# Fitting a helical minibinder to peptide deformylase

The starting design is a 73-residue minibinder that lays two helices against bacterial peptide deformylase, the enzyme that removes the formyl group from newly made proteins.

Target: MRCQGGDRDGSRRGDSEMIQLFQYPHLTLMQTSTPWTQDDSINGYDDIEKFENDFIDLMIAEKGMGLAANQIGITKRFFAIGHSSFDTFKNHAIIWNPQVINFSEDKVIDVEGCLSFKGIWLKVERPSIVEVKYETTQGETKFAKLTGMESKCFQHECDHLEGITFNKRVSKLRWEMANKKSK

Starting design: MKLTPAQENRSKIIELTEDIIIDSELLIEALKKGPTDENLFLQKFYANEIKDSAEYIVVLYKKYKRSLKEELE

Here is the predicted structure of the unmutated complex.
């Protein structure tokens, strides 16, 4: 998920030669990702920690607060998340096999951008609070209650892992207007 | 379940008008907050959404009137 207030701010993307960020309508964005297991590996990486650092660095370089694996062509259930305004994920982390286990009935409308939709911002309504379960790189299971932009970001990235891009969360009319304007 | 062209255009106009109401409330809320980079971004975003919606309503209104005339003929 893209950081608000800084679309043009330091677009100094030096391409990571090992990692390519795909743009909508690339087919991997619409694919359901499969669970990550201990037997899985990342092509071109002998060290998972090295991959995690490069993946987080890509997210930060692109001015994101979240980045899902299928946005770089890996259809496995993980994403990067982090931003200085977050409470739980103030320090950037990789989230493995995430699951939202409870959605609040209260919903909020807020503006979202996506790193796979350059120049497009959409007003999206989502549950305001989520309770989540996820795994750490060390294999530990964690639970958290997320609010605000952190809650929205986690849900946005979970949607990616289901092949649901954020334009599917707004009306067709609103999406068509935003898409036409961006061209 | 099948909408006529006039009904579709009218429905789109209603949706965009409802969006203008929501965007106007969100713009006012953002203006009442401090001038952080985020709040300034939101102010500009909601103002542009209001503008884009209003412009498209005018386009859709012309289509709506034409569709009404054609359905009577």
């Amino acid at each position: 998920m893209r950081c608000q207030g800084g679309d043009r701010d330091g677009s100094r993307r030096g391409d990571s030669e090992m990692i390519q960020l795909f743009q909508y309508p690339h087919l991997t964005l619409m694919q359901t990702s499969t669970p990550w297991t201990q037997d899985d590996s990342i092509n071109g990486y002998d060290d998972i920690e090295k991959f995690e650092n490069d993946f987080i660095d890509l997210m930060i370089a692109e001015k994101g607060m979240g980045l899902a694996a299928n946005q770089i062509g890996i259809t496995k259930r993980f994403f990067a998340i982090g931003h200085s305004s977050f409470d739980t994920f103030k320090n950037h982390a990789i989230i493995w096999n995430p699951q939202v286990i409870n959605f609040s009935e209260d919903k909020v409308i807020d503006v979202e951008g996506c790193l796979s939709f350059k120049g497009i911002w959409l007003k999206v309504e989502r549950p305001s609070i989520v309770e989540v379960k996820y795994e750490t790189t060390q294999g530990e299971t964690k639970f958290a209650k997320l609010t605000g932009m952190e809650s929205k970001c986690f849900q946005h990235e979970c949607d990616h892992l289901e092949g649901i891009t954020f334009n599917k969360r707004v009306s067709k009319l609103r999406w068509e207007m935003a898409n036409k304007k961006s061209k | 379940m099948k909408l006529t062209p006039a009904q579709e255009n009218r429905s789109k106009i209603i949706e965009l008008t409802e969006d203008i109401i929501i965007d106007s409330e969100l713009l006012i809320e953002a203006l009442k907050k401090g001038p952080t980079d985020e709040n300034l971004f939101l102010q500009k975003f909601y103002a542009n959404e209001i503008k884009d919606s209003a412009e498209y309503i005018v386009v859709l209104y012309k289509k709506y009137k034409r569709s009404l005339k054609e359905e009577l003929e």

The binder covers the target's Leu173 and Met177 on a helix, Ile109 and Val111 on a strand, and Trp121 in a loop. Its acidic side chains pair with the target's Lys123, Arg174 and Lys181. All structures and binding outcomes here are computer predictions, not measurements.

Each mutant is built on the best design so far and compared with it. Substitutions always belong to the binder.

## The target's helix and strands

Q: Consider L16I with Y56F. Binder Leu16 and Tyr56 both rest on target Leu173 and Met177. Does the pair raise, lower or preserve binding?

A: It lowers predicted binding. Phe56 keeps both partners, but Ile16 loses Met177, perhaps because its branching shortens its reach. Either substitution could be responsible.

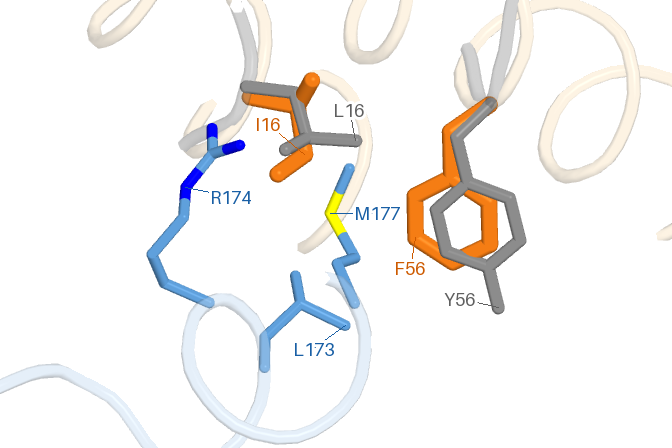
L16I and Y56F by target Leu173, Arg174 and Met177, with old side chains gray, new ones orange and target residues blue. Only one of the repeated predictions is pictured each time, with dashes for its possible hydrogen bonds; the text counts only contacts that most of the models share.

Q: Binder Asp23 forms a salt bridge with target Lys123, and Leu42 sits against target Val111. What do D23W and L42Q do to the interaction?

A: They loosen it greatly in the model, which finds no reliable placement. Tryptophan may crowd the lysine, or polar glutamine may suit the valine poorly.

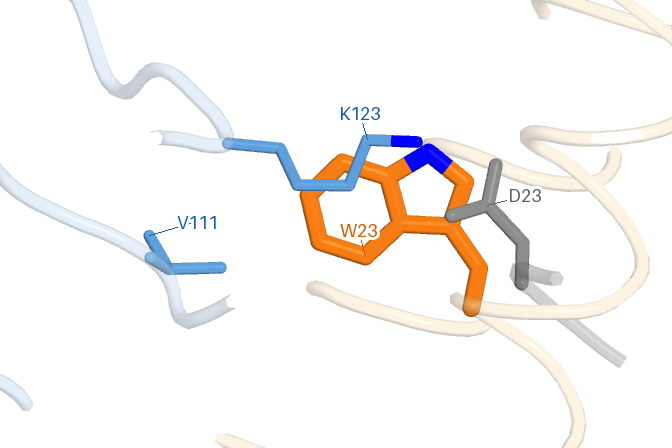
D23W with target Val111 and Lys123.

Q: Binder Glu15 hydrogen-bonds to target Ser171 and touches Leu173, while Phe41 lies on target Gln4, Gly5 and Trp121. Any binding penalty from E15M with F41W?

A: Yes, a predicted penalty. Met15 keeps Leu173 but drops the hydrogen bond, a plausible cost. Trp41 trades Gln4 for Val111, and a new salt bridge from binder Glu49 to target Lys123 does not compensate.

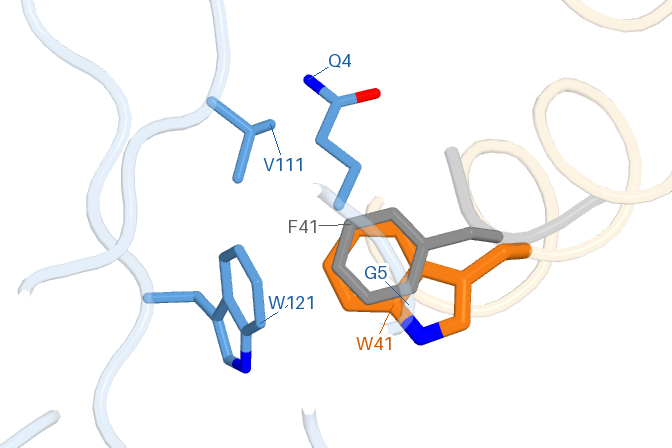
F41W among target Gln4, Gly5, Val111 and Trp121.

Q: True or false: F41I with Y46L weakens binding. These replace the binder's rings against target Gln4, Gly5 and Trp121 (Phe41) and Val111 (Tyr46).

A: True, predicted binding becomes far weaker, with no dependable bound structure. Smaller aliphatic side chains may leave this surface poorly covered.

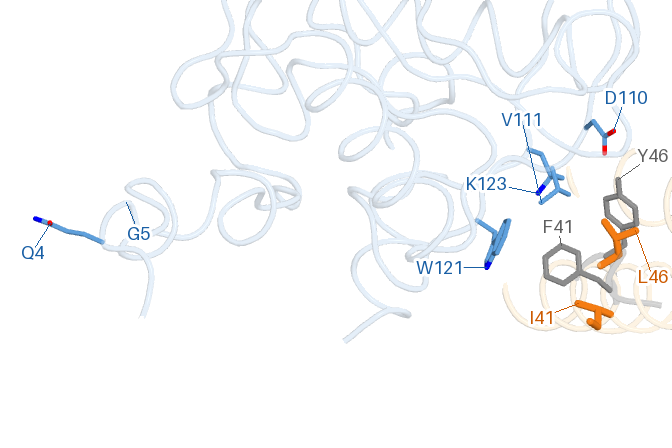
F41I and Y46L near target Gln4, Gly5, Val111 and Trp121.

## Around Lys123, Arg174 and Met177

Q: Consider D19N with D37S. Binder Asp19 pairs with target Arg174, and Asp37 grazes target Gly5. Does binding rise, fall or hold?

A: It falls in the prediction. Ser37 still grazes Gly5, while neutral Asn19 only brushes target Lys123 and Arg174. The lost salt bridge is the likelier cause.

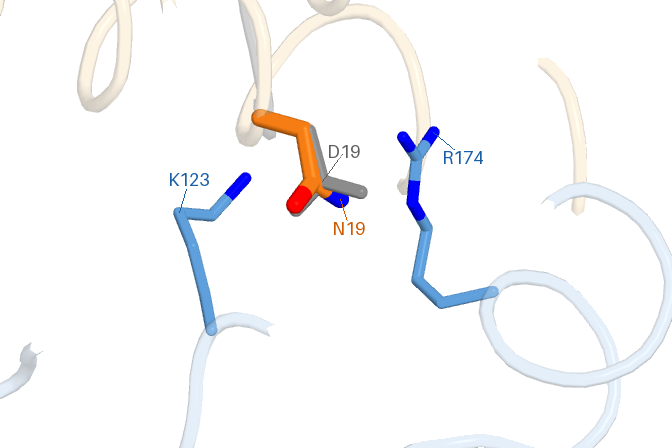
D19N beside target Lys123 and Arg174.

Q: What does D23S do to the interaction, given the salt bridge from binder Asp23 to target Lys123?

A: It tightens the modelled interaction. Ser23 hydrogen-bonds to Lys123, which now forms salt bridges with binder Asp19 and Glu49, and Asp19 also nestles against target Arg174. A small neutral neighbour seems to free the lysine for other partners. D23S is carried forward.

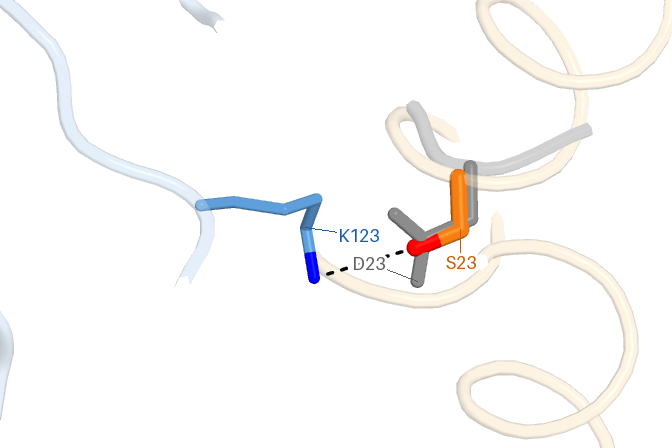
D23S next to target Lys123.

Q: Any penalty from Y56R, which replaces the binder ring lying on target Leu173 and Met177?

A: Yes, a large predicted penalty, and the binder's position becomes uncertain. Arginine probably suits this greasy patch badly, especially with positive target residues nearby.

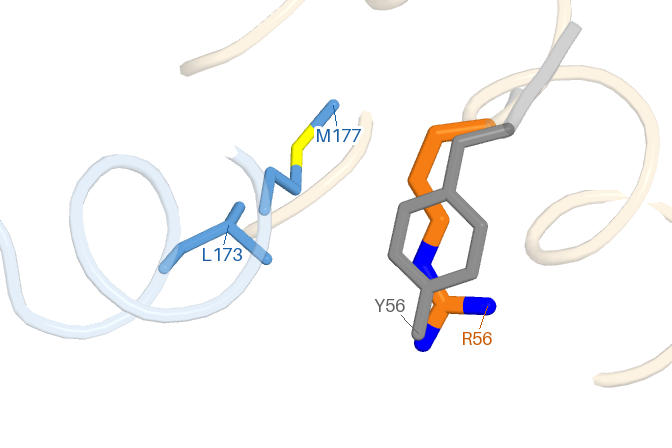
Y56R with target Leu173 and Met177.

Q: True or false: D19N with D37S weakens the design carrying Ser23. Here binder Asp19 bridges target Lys123 and Arg174, and Asp37 skims target Gly5 and Gly6.

A: True, it is predicted to be far weaker. Asn19 hydrogen-bonds to Lys123 and touches Arg174 without pairing charges, and binder Ser53 loses its hydrogen bond to Arg174. Ser37 just skims Gly5. The acid at 19 likely matters more now that it serves both target residues.

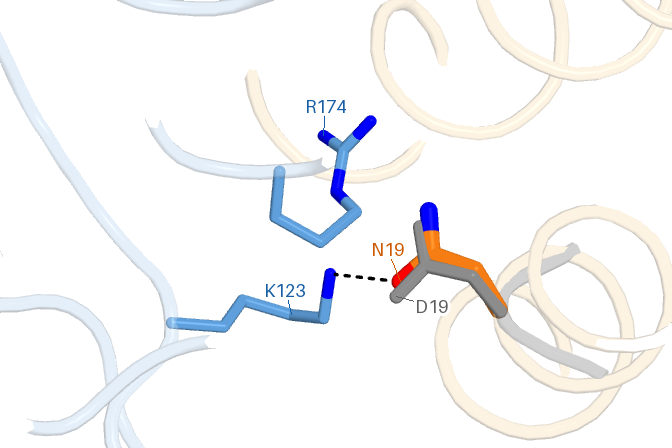
D19N with target Lys123 and Arg174.

## The rim by Gly6 and Ile109

Q: Consider S24T with D37S. Binder Ser24 has no lasting target contact, and Asp37 skims target Gly5 and Gly6. Is binding raised, lowered or preserved?

A: Preserved, by prediction, so neither is kept. Thr24 stays out of contact, and Ser37 hydrogen-bonds to the Gly6 backbone. This points to D19N as the costly half of the earlier pair.

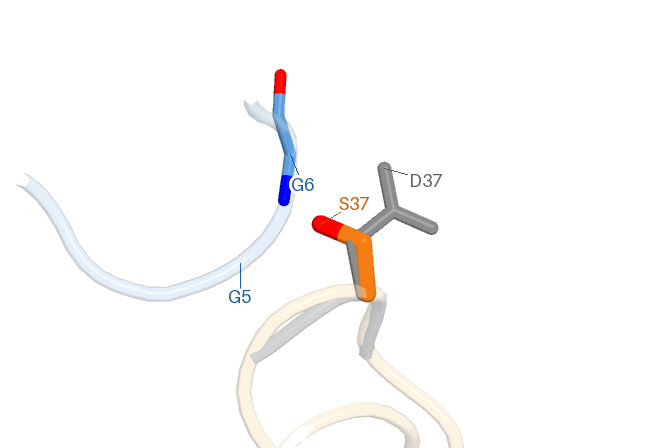
D37S near target Gly5 and Gly6.

Q: Binder Met1 makes no regular target contact, and Leu26 only just reaches target Ile109 and Lys123. What do M1P and L26F do to the interaction?

A: They tighten it in the model, and both are carried forward. Phe26 settles onto Ile109, while Pro1 remains uninvolved. The larger ring plausibly closes a gap, though it is not tested alone.

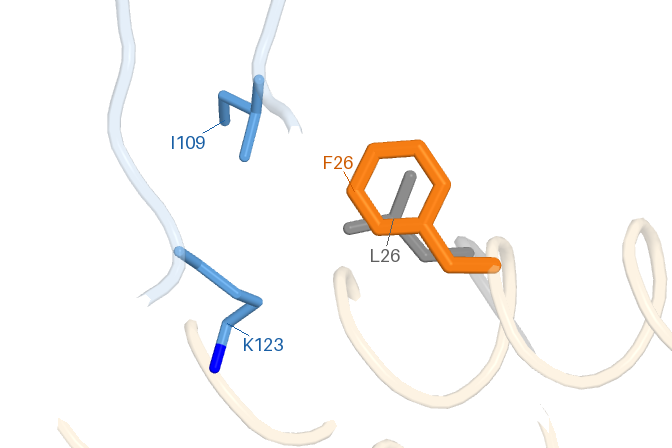
L26F beside target Ile109 and Lys123.

Q: Binder Phe26 covers target Ile109, and Tyr46 covers target Val111 and Lys123. Any penalty from F26Y with Y46H?

A: None predicted, and no bonus either, so neither is kept. Tyr26 adds a hydrogen bond to the Ile109 backbone, while His46 keeps Lys123 but loses Val111. Binder Ile22 picks up Lys123, and Phe41 picks up Val111. Gains and losses may cancel.

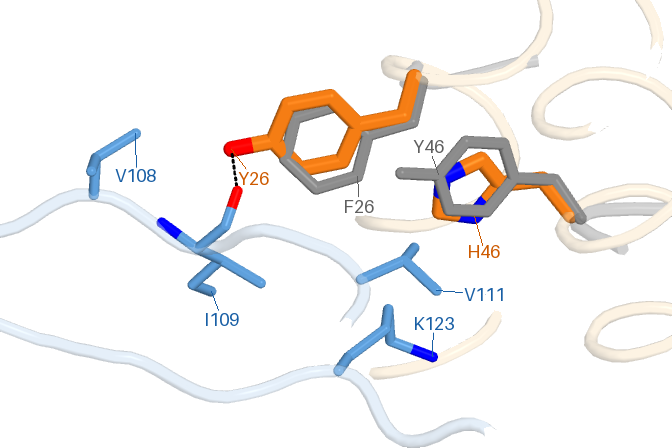
F26Y and Y46H near target Ile109, Val111 and Lys123.

## The middle of the binder's first helix

Q: True or false: L16S weakens binding. Binder Leu16 currently fits against target Leu173, Arg174 and Met177.

A: True, it is expected to be far weaker, and no convincing complex emerges. Serine is probably too small and polar to fill leucine's place.

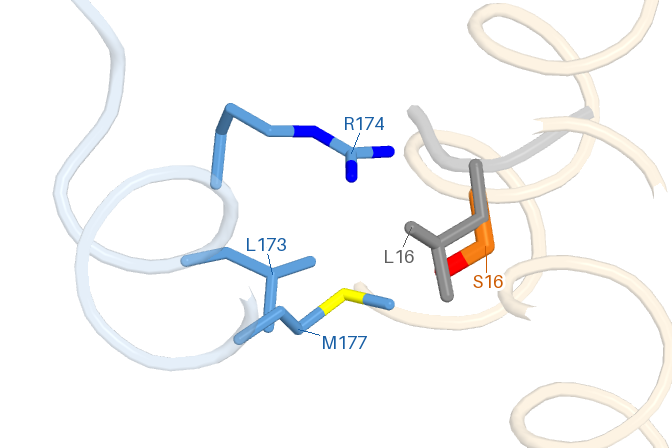
L16S with target Leu173, Arg174 and Met177.

Q: Consider L16Q with I22T, changing that same leucine and binder Ile22, which leans on target Ile109. Does binding rise, fall or hold?

A: Predicted binding falls steeply, leaving the binding mode unresolved. Glutamine offers more length than serine but is still polar, which fits a need for hydrophobic packing at 16. Thr22 may contribute too.

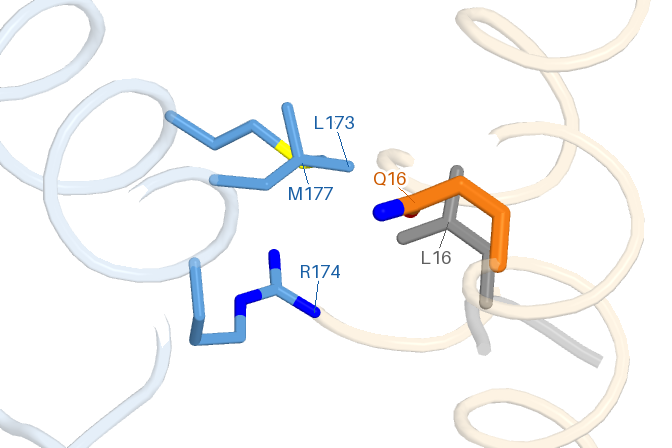
L16Q with target Leu173, Arg174 and Met177.

Q: What does D19W do to the interaction, replacing the binder acid shared by target Lys123 and Arg174?

A: It greatly loosens the predicted interaction, and the model cannot place the binder reliably. Like asparagine, tryptophan lacks the charge, and its bulk may add crowding.

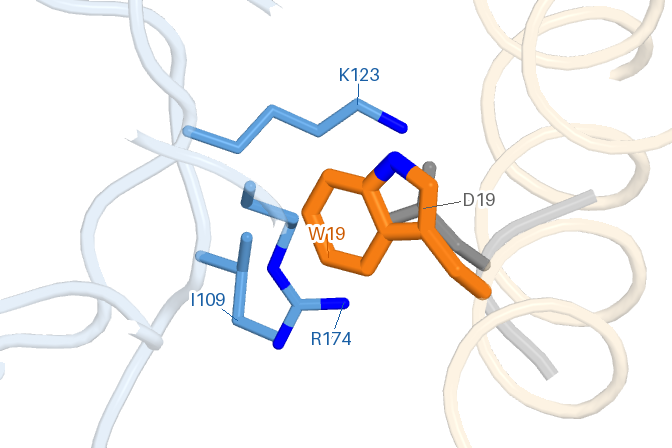
D19W near target Ile109, Lys123 and Arg174.

## Along the binder's second helix

Q: Binder Phe41 lies on target Gln4, Gly5 and Trp121, and Ser53 hydrogen-bonds to target Arg174. Any penalty from F41V with S53Y?

A: Yes, a large computed penalty. Val41 scarcely reaches Gly5, and Tyr53 lies on target Met177. Binder Leu16 loses Met177, Tyr46 loses Val111 and Glu49 loses Arg174, although Ile22 and Phe26 gain Lys123. Shrinking one side chain while enlarging the other may shift the whole binder.

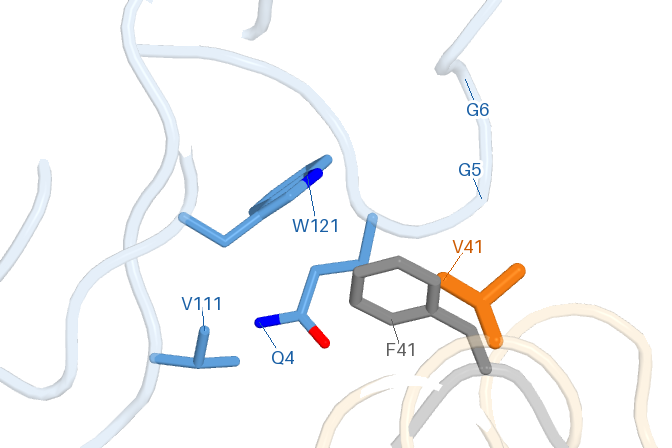
F41V near target Gln4, Gly5, Val111 and Trp121.

Q: True or false: K12L with D52L weakens binding. Binder Lys12 rests on target Leu173, and Asp52 both touches and pairs with target Lys181.

A: True, modelled binding is far weaker. Leu12 hardly reaches Leu173, and Leu52 touches Lys181 without a salt bridge. Lost reach and lost charge could both matter.

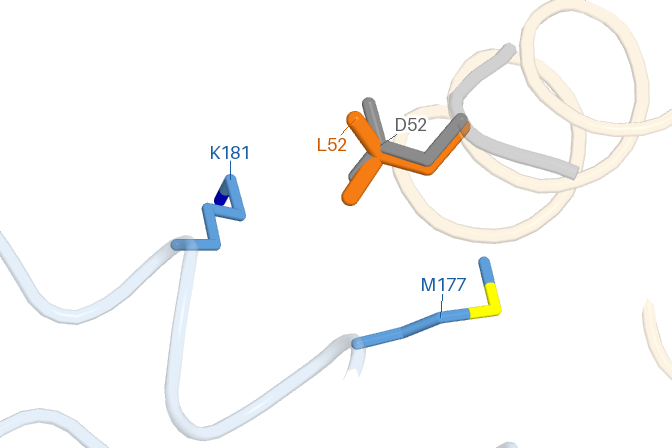
D52L beside target Met177 and Lys181.

Q: Consider N48D with L60Y. Binder Asn48 brushes target Lys181, and Leu60 has no stable target contact. Is binding raised, lowered or preserved?

A: Raised, in the prediction, and both are carried forward. Asp48 forms a salt bridge with Lys181, and Tyr60 takes over target Leu173 from binder Tyr56. Either the added charge or the longer ring could explain the gain.

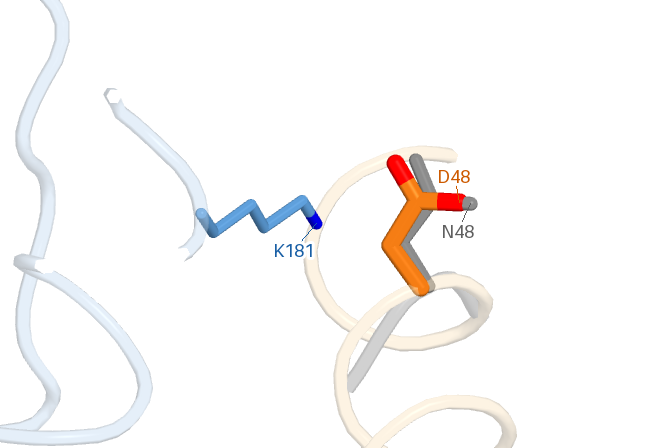
N48D beside target Lys181.

Q: Binder Phe45 spans target Val111, Trp121 and Lys123, and Asp52 pairs with target Lys181. What do F45L and D52N do to the interaction?

A: They loosen it in the model. Leu45 retains only Trp121, and Asn52 merely grazes target Met177 and Lys181. Binder Leu42 swaps Val111 for Gln4, and Tyr46 loses Val111 and Lys123, while Ile22 and Phe26 gain Lys123. Both the ring and the charge plausibly help seat this helix.

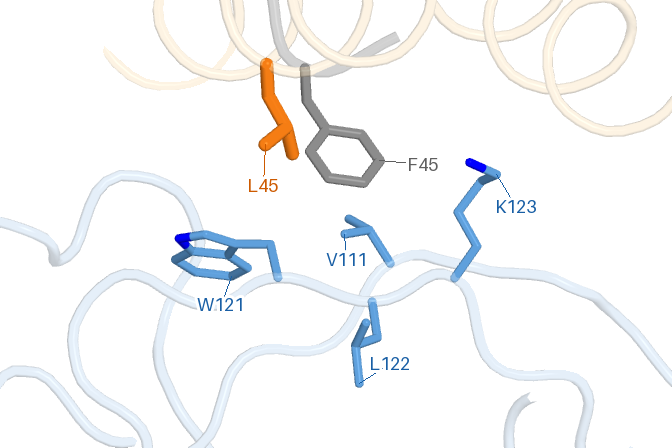
F45L among target Val111, Trp121 and Lys123.

## The whole interface

The best design overall carries M1P, D23S, L26F, N48D and L60Y. It is predicted to bind far better than the start, with a confidently modelled interface.

Final design: PKLTPAQENRSKIIELTEDIIISSEFLIEALKKGPTDENLFLQKFYADEIKDSAEYIVVYYKKYKRSLKEELE

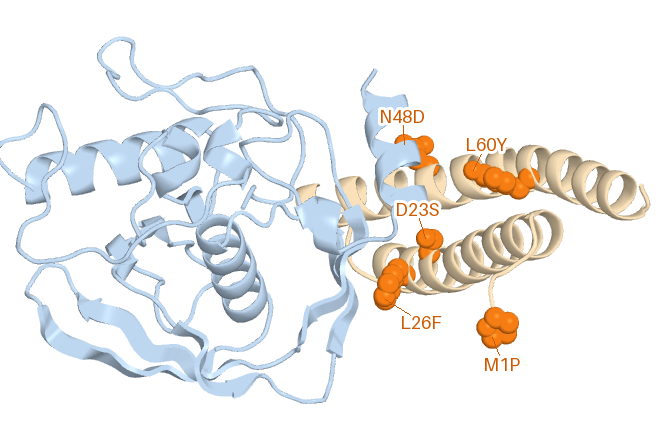
The final complex, with the target pale blue, the binder pale orange and side chains that differ from the start as orange spheres.

The predictions favor acids facing the target's positive charges: binder Asp19 and Glu49 for Lys123 and Arg174, and Asp48 and Asp52 for Lys181. Small polar side chains support them, with binder Ser23 bonding to Lys123 and Ser53 to Arg174.

They also favor hydrophobic cover. Binder Leu16, Tyr56 and Tyr60 cover target Leu173 and Met177, flanked by Lys12 and Glu15. A ring at binder position 26 meets target Ile109, and binder Phe41, Leu42, Phe45 and Tyr46 cover the surface around target Val111 and Trp121.

The clearest things to avoid are a polar residue at binder position 16, arginine at 56 and losing the acid at 19. Shrinking the rings at 41 or 45, neutralizing 52 and adding bulk at 23 or 53 also look unfavorable, though each is tested only alongside another substitution.